Interface edits in a nanobody directed at a Thermoproteaceae transposase

The target was a transposase from Thermoproteaceae, or possibly one domain of it. Its site comprised two helical stretches and an adjoining loop, where hydrophobic side chains lay among charged ones.

Target sequence: MESVRSVRRAVAVEVESPPPELSAVEEAYRRIVEEAAVYVAERGRLEREKREELYRRFRELYPLPAQLVQQAMNQGVEVGKSFLEARRDGRVHKPRPEVRRVSIRFAKDS

Starting nanobody (VHH) sequence: DVQLQESGGGLVQAGGSLRLSCAASGSSSRFLIMGWWRQAPGKEREFVARIYGGTDTKLADSVKGRFTISIDSAENTLALQMNRLKPEDTAVYYCFAQNSYDYWGQGTQVTVSS

Predicted starting complex, target first:
């Protein structure tokens, strides 16, 4: 059986909707959390200069206000650090974190 | 895998127009995000425009009112209509698409002369 990656097909360009169980806002938030978590899992931390680079990238890609982008990045850093700790302790065997569902942390209760 | 191919670049006088197109080929052409970035010589690649989730568009401030991003249903391509071009728009323009992975095209040169 051919793998999907080895077969080239001419197909119509289509921008897909987010998964049915997630809104567009929730999916954008989840992706930021995951990307930040993966970075931290691979590099150990999210340094200031890289954080600024990722913030700019996320503001360009995703339809989220600045507060939610910052919140998702903070959550992703937490997830990444927890993943590293779990992997060092032998509690996780995956090469990188996978973030399937998130709870959006709203800054409004400030 | 997925390959993105840009077309429509070229040389144009300031004030003129160009239309860029991006076609996808490969195992999947369903993407959450499609868009355009550009890179001028000696500069970092910068955002131009993108479509998120099929409906949410964003353009960089520097091109608002002059550029339009869309899906061309007749050609089944991502399109960037560039009007009132300025010399500052001179760059290599890259198509970008994202699903579980990021994909970049090879780029197409746009040169705007005065």
């Amino acid at each position: 059986m051919e793998s999907v990656r080895s077969v080239r097909r001419a197909v119509a360009v289509e921008v897909e909707s987010p998964p049915p169980e997630l809104s567009a806002v929730e999916e954008a938030y989840r992706r930021i959390v995951e990307e930040a978590a993966v970075y931290v899992a691979e590099r150990g931390r999210l340094e200031r200069e890289k954080r600024e680079e990722l913030y700019r990238r996320f503001r360009e890609l995703y339809p989220l206000p600045a507060q939610l982008v910052q919140q998702a990045m903070n959550q992703g850093v937490e997830v990444g650090k927890s993943f590293l700790e779990a992997r060092r302790d032998g509690r996780v065997h995956k090469p990188r974190p996978e973030v399937r569902r998130v709870s959006i942390r709203f800054a409004k209760d400030s | 895998d997925v390959q993105l191919q840009e077309s429509g670049g070229g040389l144009v006088q300031a004030g003129g127009s160009l239309r860029l197109s991006c076609a996808a080929s490969g195992s999947s052409s369903r993407f959450l995000i499609m868009g355009w970035w550009r890179q001028a010589p000696g500069k970092e690649r910068e955002f131009v425009a993108r479509i998120y989730g099929g409906t949410d568009t964003k353009l960089a401030d520097s091109v608002k009112g002059r550029f339009t991003i869309s899906i061309d249903s007749a050609e089944n391509t991502l399109a960037l209509q560039m009007n009132r071009l300025k010399p500052e728009d001179t760059a290599v323009y890259y198509c970008f698409a994202q699903n579980s992975y990021d994909y970049w095209g090879q780029g197409t040169q746009v040169t705007v002369s005065s």

All structures, and the effects on binding inferred from them, were computed rather than measured. Residues are numbered sequentially along each chain, not by an antibody scheme. Each step edited the incumbent, the best binder up to that point.

1. The predicted verdict on Ser29 to Asp, Gly54 to Ser and Asp102 to Tyr was greatly reduced binding. In CDR3, position 102 exchanged a salt bridge with target Arg57 for packing against Arg57 and Glu35 and a hydrogen bond to the latter. Position 29 left target Val11 and Glu14, while 54 remained peripheral. Either loss may have contributed.

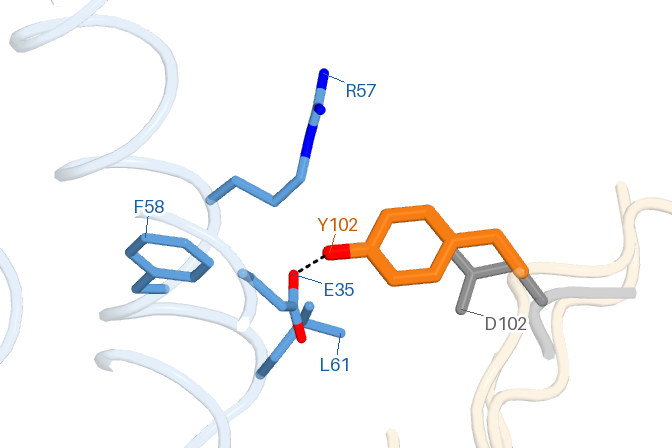
Asp102 to Tyr, with the old side chain gray, the new one orange, and target Glu35, Arg57, Phe58 and Leu61 blue. Only one of the repeated predictions is pictured each time, with dashes for its possible hydrogen bonds; some don't hold up in repeat predictions, and the text doesn't count them.

2. Ser29 to Thr, Ile33 to Val and Gly53 to Asp read as a gain in predicted affinity, and all were carried forward. The smaller Val33 kept target Tyr62 but released Leu61, and Asp53 grazed target Ala24. The binder shifted, and CDR1 lost backbone hydrogen bonds to target Glu14 and Glu16. These contacts did not explain the gain.

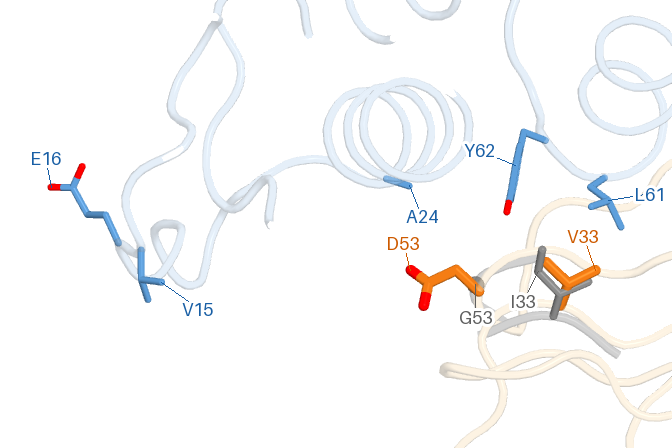
Ile33 to Val and Gly53 to Asp, with target Val15, Glu16, Ala24, Leu61 and Tyr62.

3. The Tyr52 to Trp variant was modelled to be about as good a binder as the incumbent, which was retained. In CDR2, tyrosine had hydrogen-bonded to the backbone of target Ala24 and Ala28. Tryptophan lost those bonds but still lay against Ala24, Tyr62 and Pro63, reaching Val25 in place of Ala28. Another aromatic ring apparently sufficed.

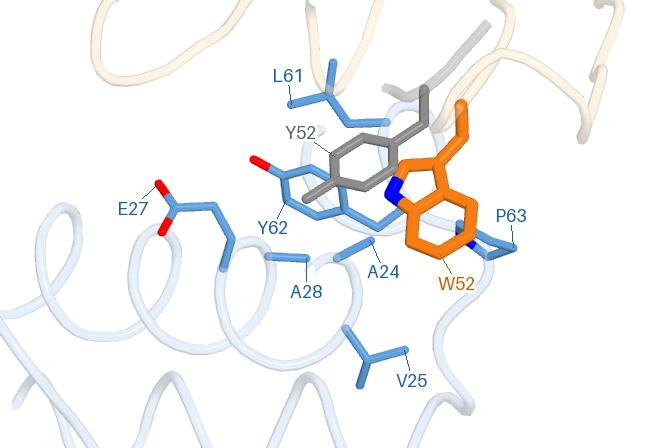
Tyr52 to Trp, with target Ala24, Val25, Ala28, Tyr62 and Pro63.

4. With Val33 to Trp, Tyr52 to Leu and Gln98 to Tyr, the computed association was much weaker than the incumbent's. Leu52 touched only target Pro63, while in a shifted pose Trp33 took over the surface that Tyr52 had covered. Tyr98 bonded to target Glu27 and Arg31 instead of Tyr62. A ring supplied from position 33 seemed not to replace one at 52, although no edit was isolated.

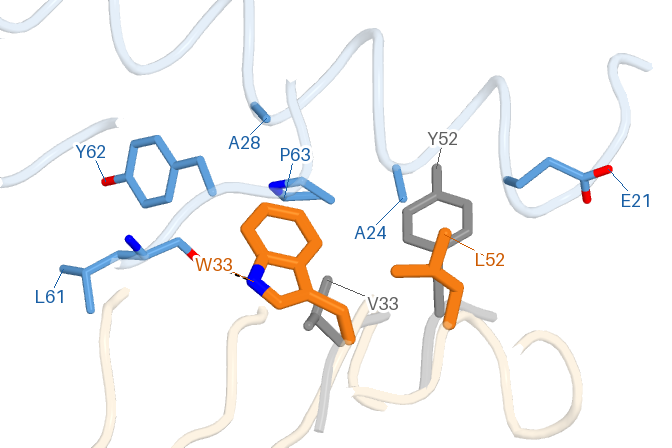
Tyr52 to Leu and Val33 to Trp near target Ala24, Ala28, Tyr62 and Pro63, with the old binder laid onto the new pose.

5. The variant combining Phe96 to Ser and Asp102 to Glu was predicted to perform worse than the incumbent. Glu102 preserved the salt bridge with target Arg57, but Ser96 lost the contact with target Leu61, and binder Gln98 lost its hydrogen bond to target Tyr62. Uncovering the leucine was a plausible cost, which renewed CDR1 contacts with target Glu14 did not offset.

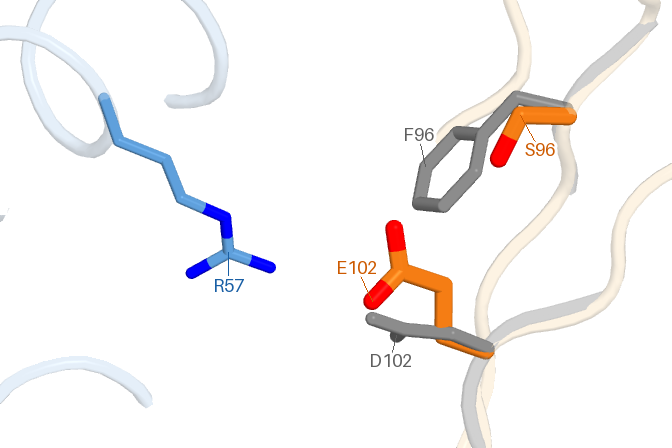
Asp102 to Glu and Phe96 to Ser, with target Arg57 and the old binder laid onto the new pose.

6. Modelling placed Tyr52 to Ile far below the incumbent. Tyrosine had rested against target Ala24, Ala28, Tyr62 and Pro63, whereas the variant could not be positioned reliably. A branched aliphatic chain probably could not span helix and loop as a ring did, suggesting that hydrophobicity alone was insufficient.

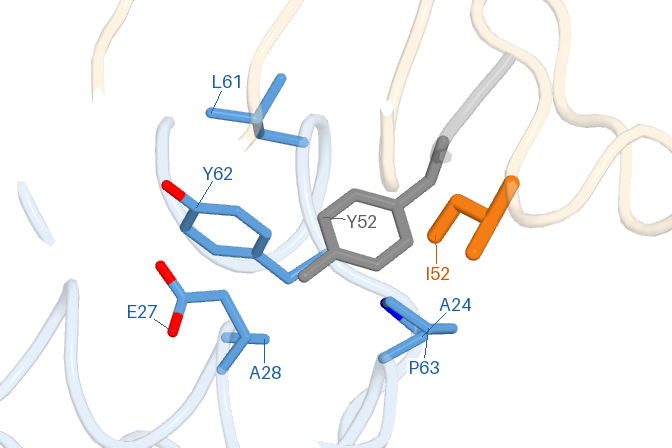
Tyr52 to Ile, with target Ala24, Ala28, Tyr62 and Pro63.

7. For Tyr52 to Asn with Phe96 to Ile, the computed verdict was sharply reduced binding. No dependable arrangement of the complex emerged. The edits removed both the ring beside target Ala24 and Pro63 and the ring on target Leu61, so their effects could not be separated.

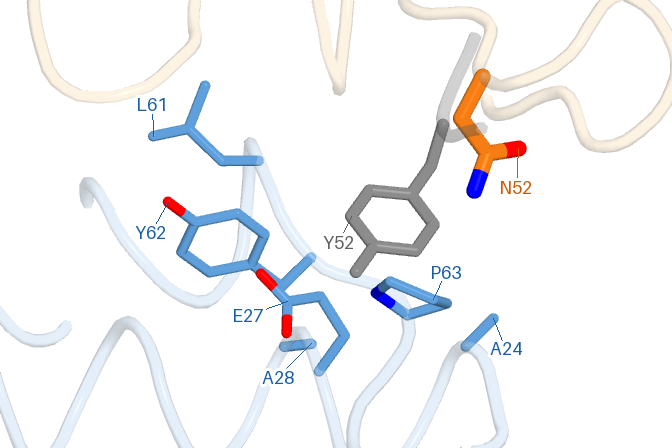
Tyr52 to Asn, laid onto the earlier design's pose, with target Ala24, Ala28, Tyr62 and Pro63.

8. Gln98 to Asp read as a loss in expected affinity. A hydrogen bond to target Tyr62 gave way to a salt bridge with target Arg31, the pose moved, and binder Trp37 lost its hydrogen bond to target Glu60. The longer, neutral amide apparently suited this position better than a new charge pair.

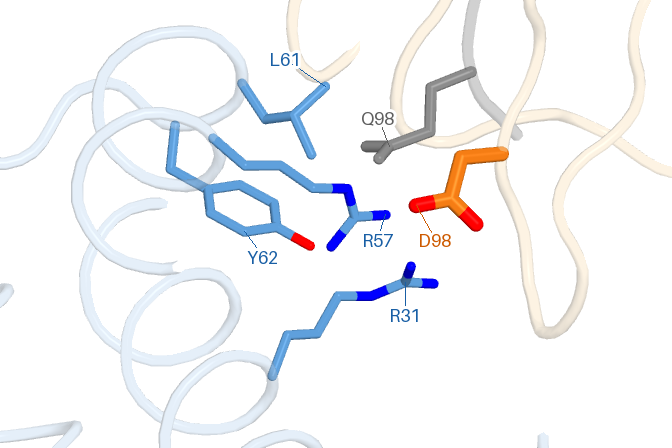
Gln98 to Asp, with target Arg31, Arg57, Leu61 and Tyr62.

9. The variant carrying Asp56 to Asn and Tyr101 to Gly was a better predicted binder than the incumbent and replaced it. Position 56 still lay against target Pro63, and neither residue at 101 made a persistent contact. As the pose shifted, binder Ala24 and Thr29 gained backbone hydrogen bonds to target Ala12 and Glu14, respectively. The benefit may have been indirect, through altered charge or loop flexibility.

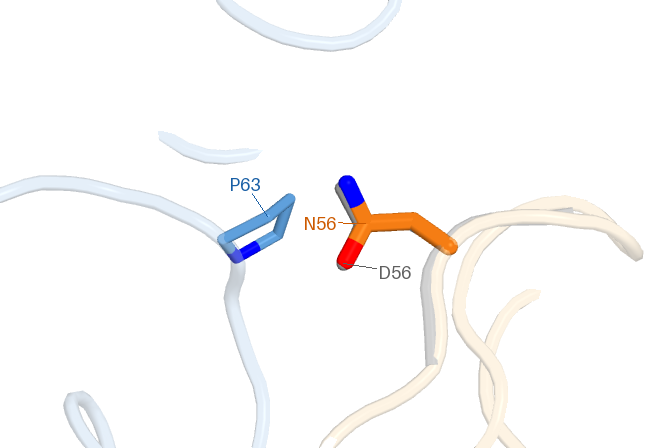
Asp56 to Asn beside target Pro63, with the old binder laid onto the new pose.

10. After the reversion of Asp53 to Gly, modelled binding was weaker than in the incumbent. Aspartate had by then settled against target Pro18, whereas glycine only brushed Val15, Glu16 and Ser17. Binder Arg30 also lost contacts with target Glu14 and Val15. A side chain here may have helped to steady the neighbouring loops.

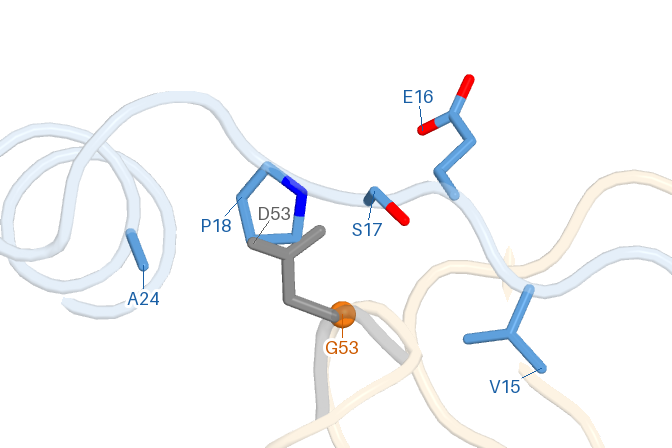
Asp53 to Gly, with target Val15, Glu16, Ser17 and Pro18.

11. With Phe31 to Leu, Leu32 to Phe and Lys58 to Ile, the binder was expected to perform far worse than the incumbent. Position 31 lost its backbone bonds to target Glu14 and Glu16, and position 32 moved from target Pro18 and Arg31 to Glu27. Ile58 removed a like-charge pairing with target Arg59, but also a hydrogen bond to its backbone.

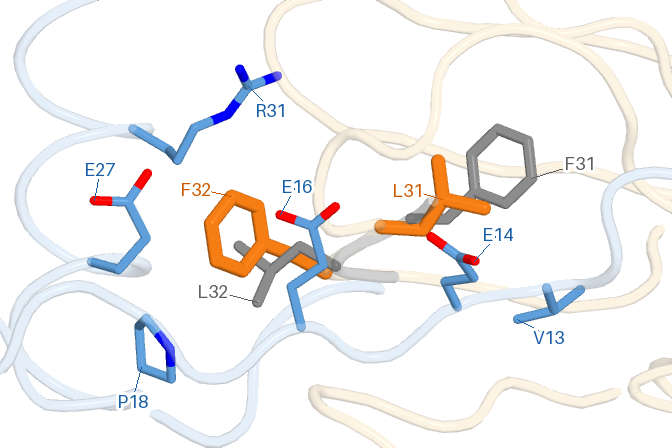
Leu32 to Phe and Phe31 to Leu, with target Glu14, Glu16, Pro18, Glu27 and Arg31.

12. Prediction put Leu32 to Phe alone far below the incumbent. The side chain again abandoned target Pro18 and Arg31 for Glu27, and binder Arg30 lost contacts with target Glu14 and Val15. This edit thus sufficed for a loss like that in the preceding step, perhaps because the rigid ring did not fit where leucine had.

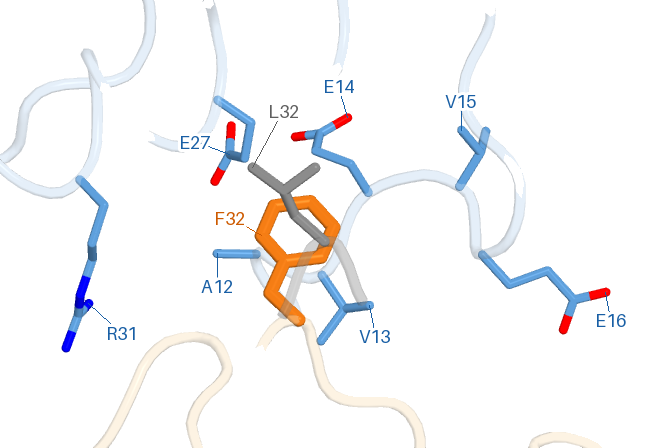
Leu32 to Phe, with target Glu14, Val15, Glu27 and Arg31.

13. The modelled verdict on Arg50 to Val, Gln98 to Phe and Asp102 to Tyr was much poorer binding. No trustworthy pose was obtained. The original residues had supplied hydrogen bonds to the backbone of target Glu60 and Leu61, hydrogen bonds to target Arg31 and Tyr62, and a salt bridge with target Arg57, respectively. Removing these polar anchors together probably undermined the interface.

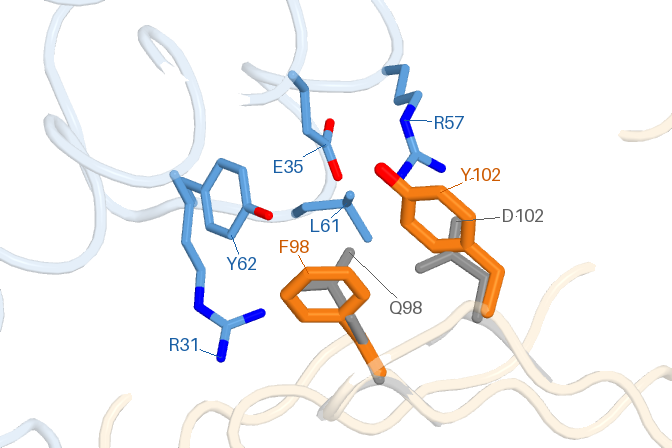
Gln98 to Phe and Asp102 to Tyr, laid onto the earlier design's pose, with target Arg31, Arg57 and Tyr62.

14. Asp53 to Leu amounted to a loss in computed affinity. Leucine kept target Pro18 and added packing against Val15 and Ala24, but binder Gln98 lost its hydrogen bond to target Arg31. Since glycine had also fallen short, the position seemed to prefer a short polar or charged side chain.

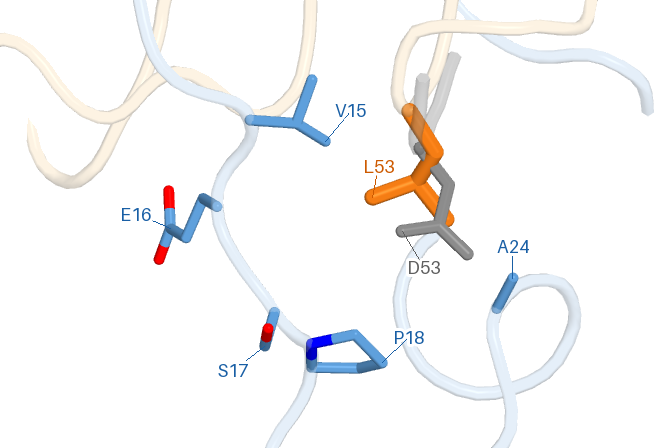
Asp53 to Leu, with target Val15, Pro18 and Ala24.

15. The variant with Arg30 to Lys and Tyr52 to Leu was predicted to be a far worse binder than the incumbent. Despite keeping the charge, Lys30 lost the salt bridge with target Glu14 and its other steady contacts. Leu52 retained target Tyr62 and Pro63 but no longer reached Ala24 or Ala28. This fitted a need for a ring at 52, though either edit could have been responsible.

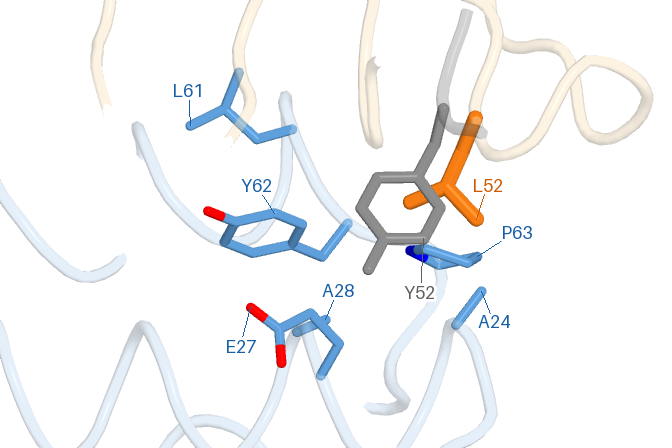
Tyr52 to Leu, with target Ala24, Ala28, Tyr62 and Pro63.

16. With Tyr52 to Phe, predicted binding was stronger than in the incumbent, and the edit was kept. Phenylalanine gave up the hydrogen bonds to the target backbone but preserved packing against Ala24, Ala28, Tyr62 and Pro63. The pose shifted, bringing binder Leu32 and Asp53 onto target Ala24 while contacts with target Ala12 and Glu14 were lost. The ring, rather than its hydroxyl, appeared to be what this largely nonpolar patch required.

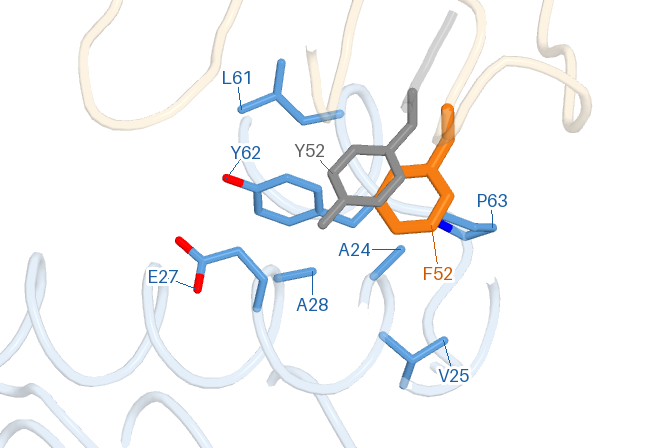
Tyr52 to Phe, with target Ala24, Ala28, Tyr62 and Pro63.

The best design came from step 16 and combined Ser29 to Thr, Ile33 to Val, Tyr52 to Phe, Gly53 to Asp, Asp56 to Asn and Tyr101 to Gly. Its interface was modelled with confidence, and it was predicted to bind far better than the starting nanobody.

Final sequence: DVQLQESGGGLVQAGGSLRLSCAASGSSTRFLVMGWWRQAPGKEREFVARIFDGTNTKLADSVKGRFTISIDSAENTLALQMNRLKPEDTAVYYCFAQNSGDYWGQGTQVTVSS

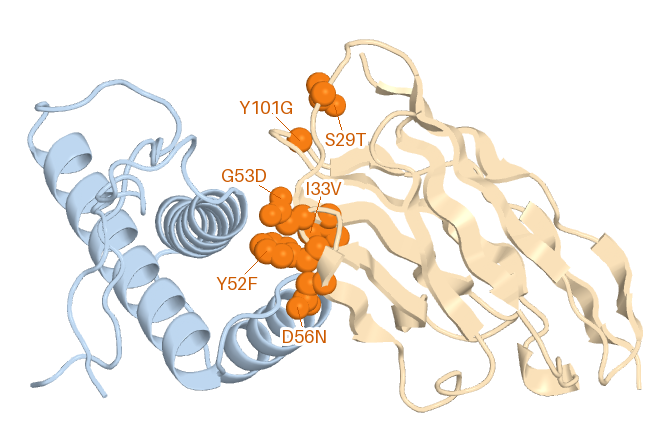
The final complex, with the target pale blue, the binder pale orange and side chains that differ from the start as orange spheres.

The predictions favored an aromatic ring at binder position 52, best of all phenylalanine, bridging target Ala24 and Ala28 to Tyr62 and Pro63. Around it they preferred leucine at 32, aspartate at 53 and glutamine at 98, the last hydrogen-bonded to target Arg31 and Tyr62. The favored design also covered target Tyr62 with Val33 and target Leu61 with Trp37 and Phe96, while Arg50 and Lys58 bonded to the target backbone from Arg59 to Leu61. Its Asp102 paired with a target arginine, Arg57 earlier and Arg31 finally, although none of these supporting positions was edited alone. CDR1 contacts near target Glu14 were an unreliable guide to improvement. The edits to avoid, on these predictions, were a nonaromatic residue at 52, phenylalanine at 32, glycine or leucine at 53, aspartate at 98, and the joint removal of the polar anchors at 50, 98 and 102.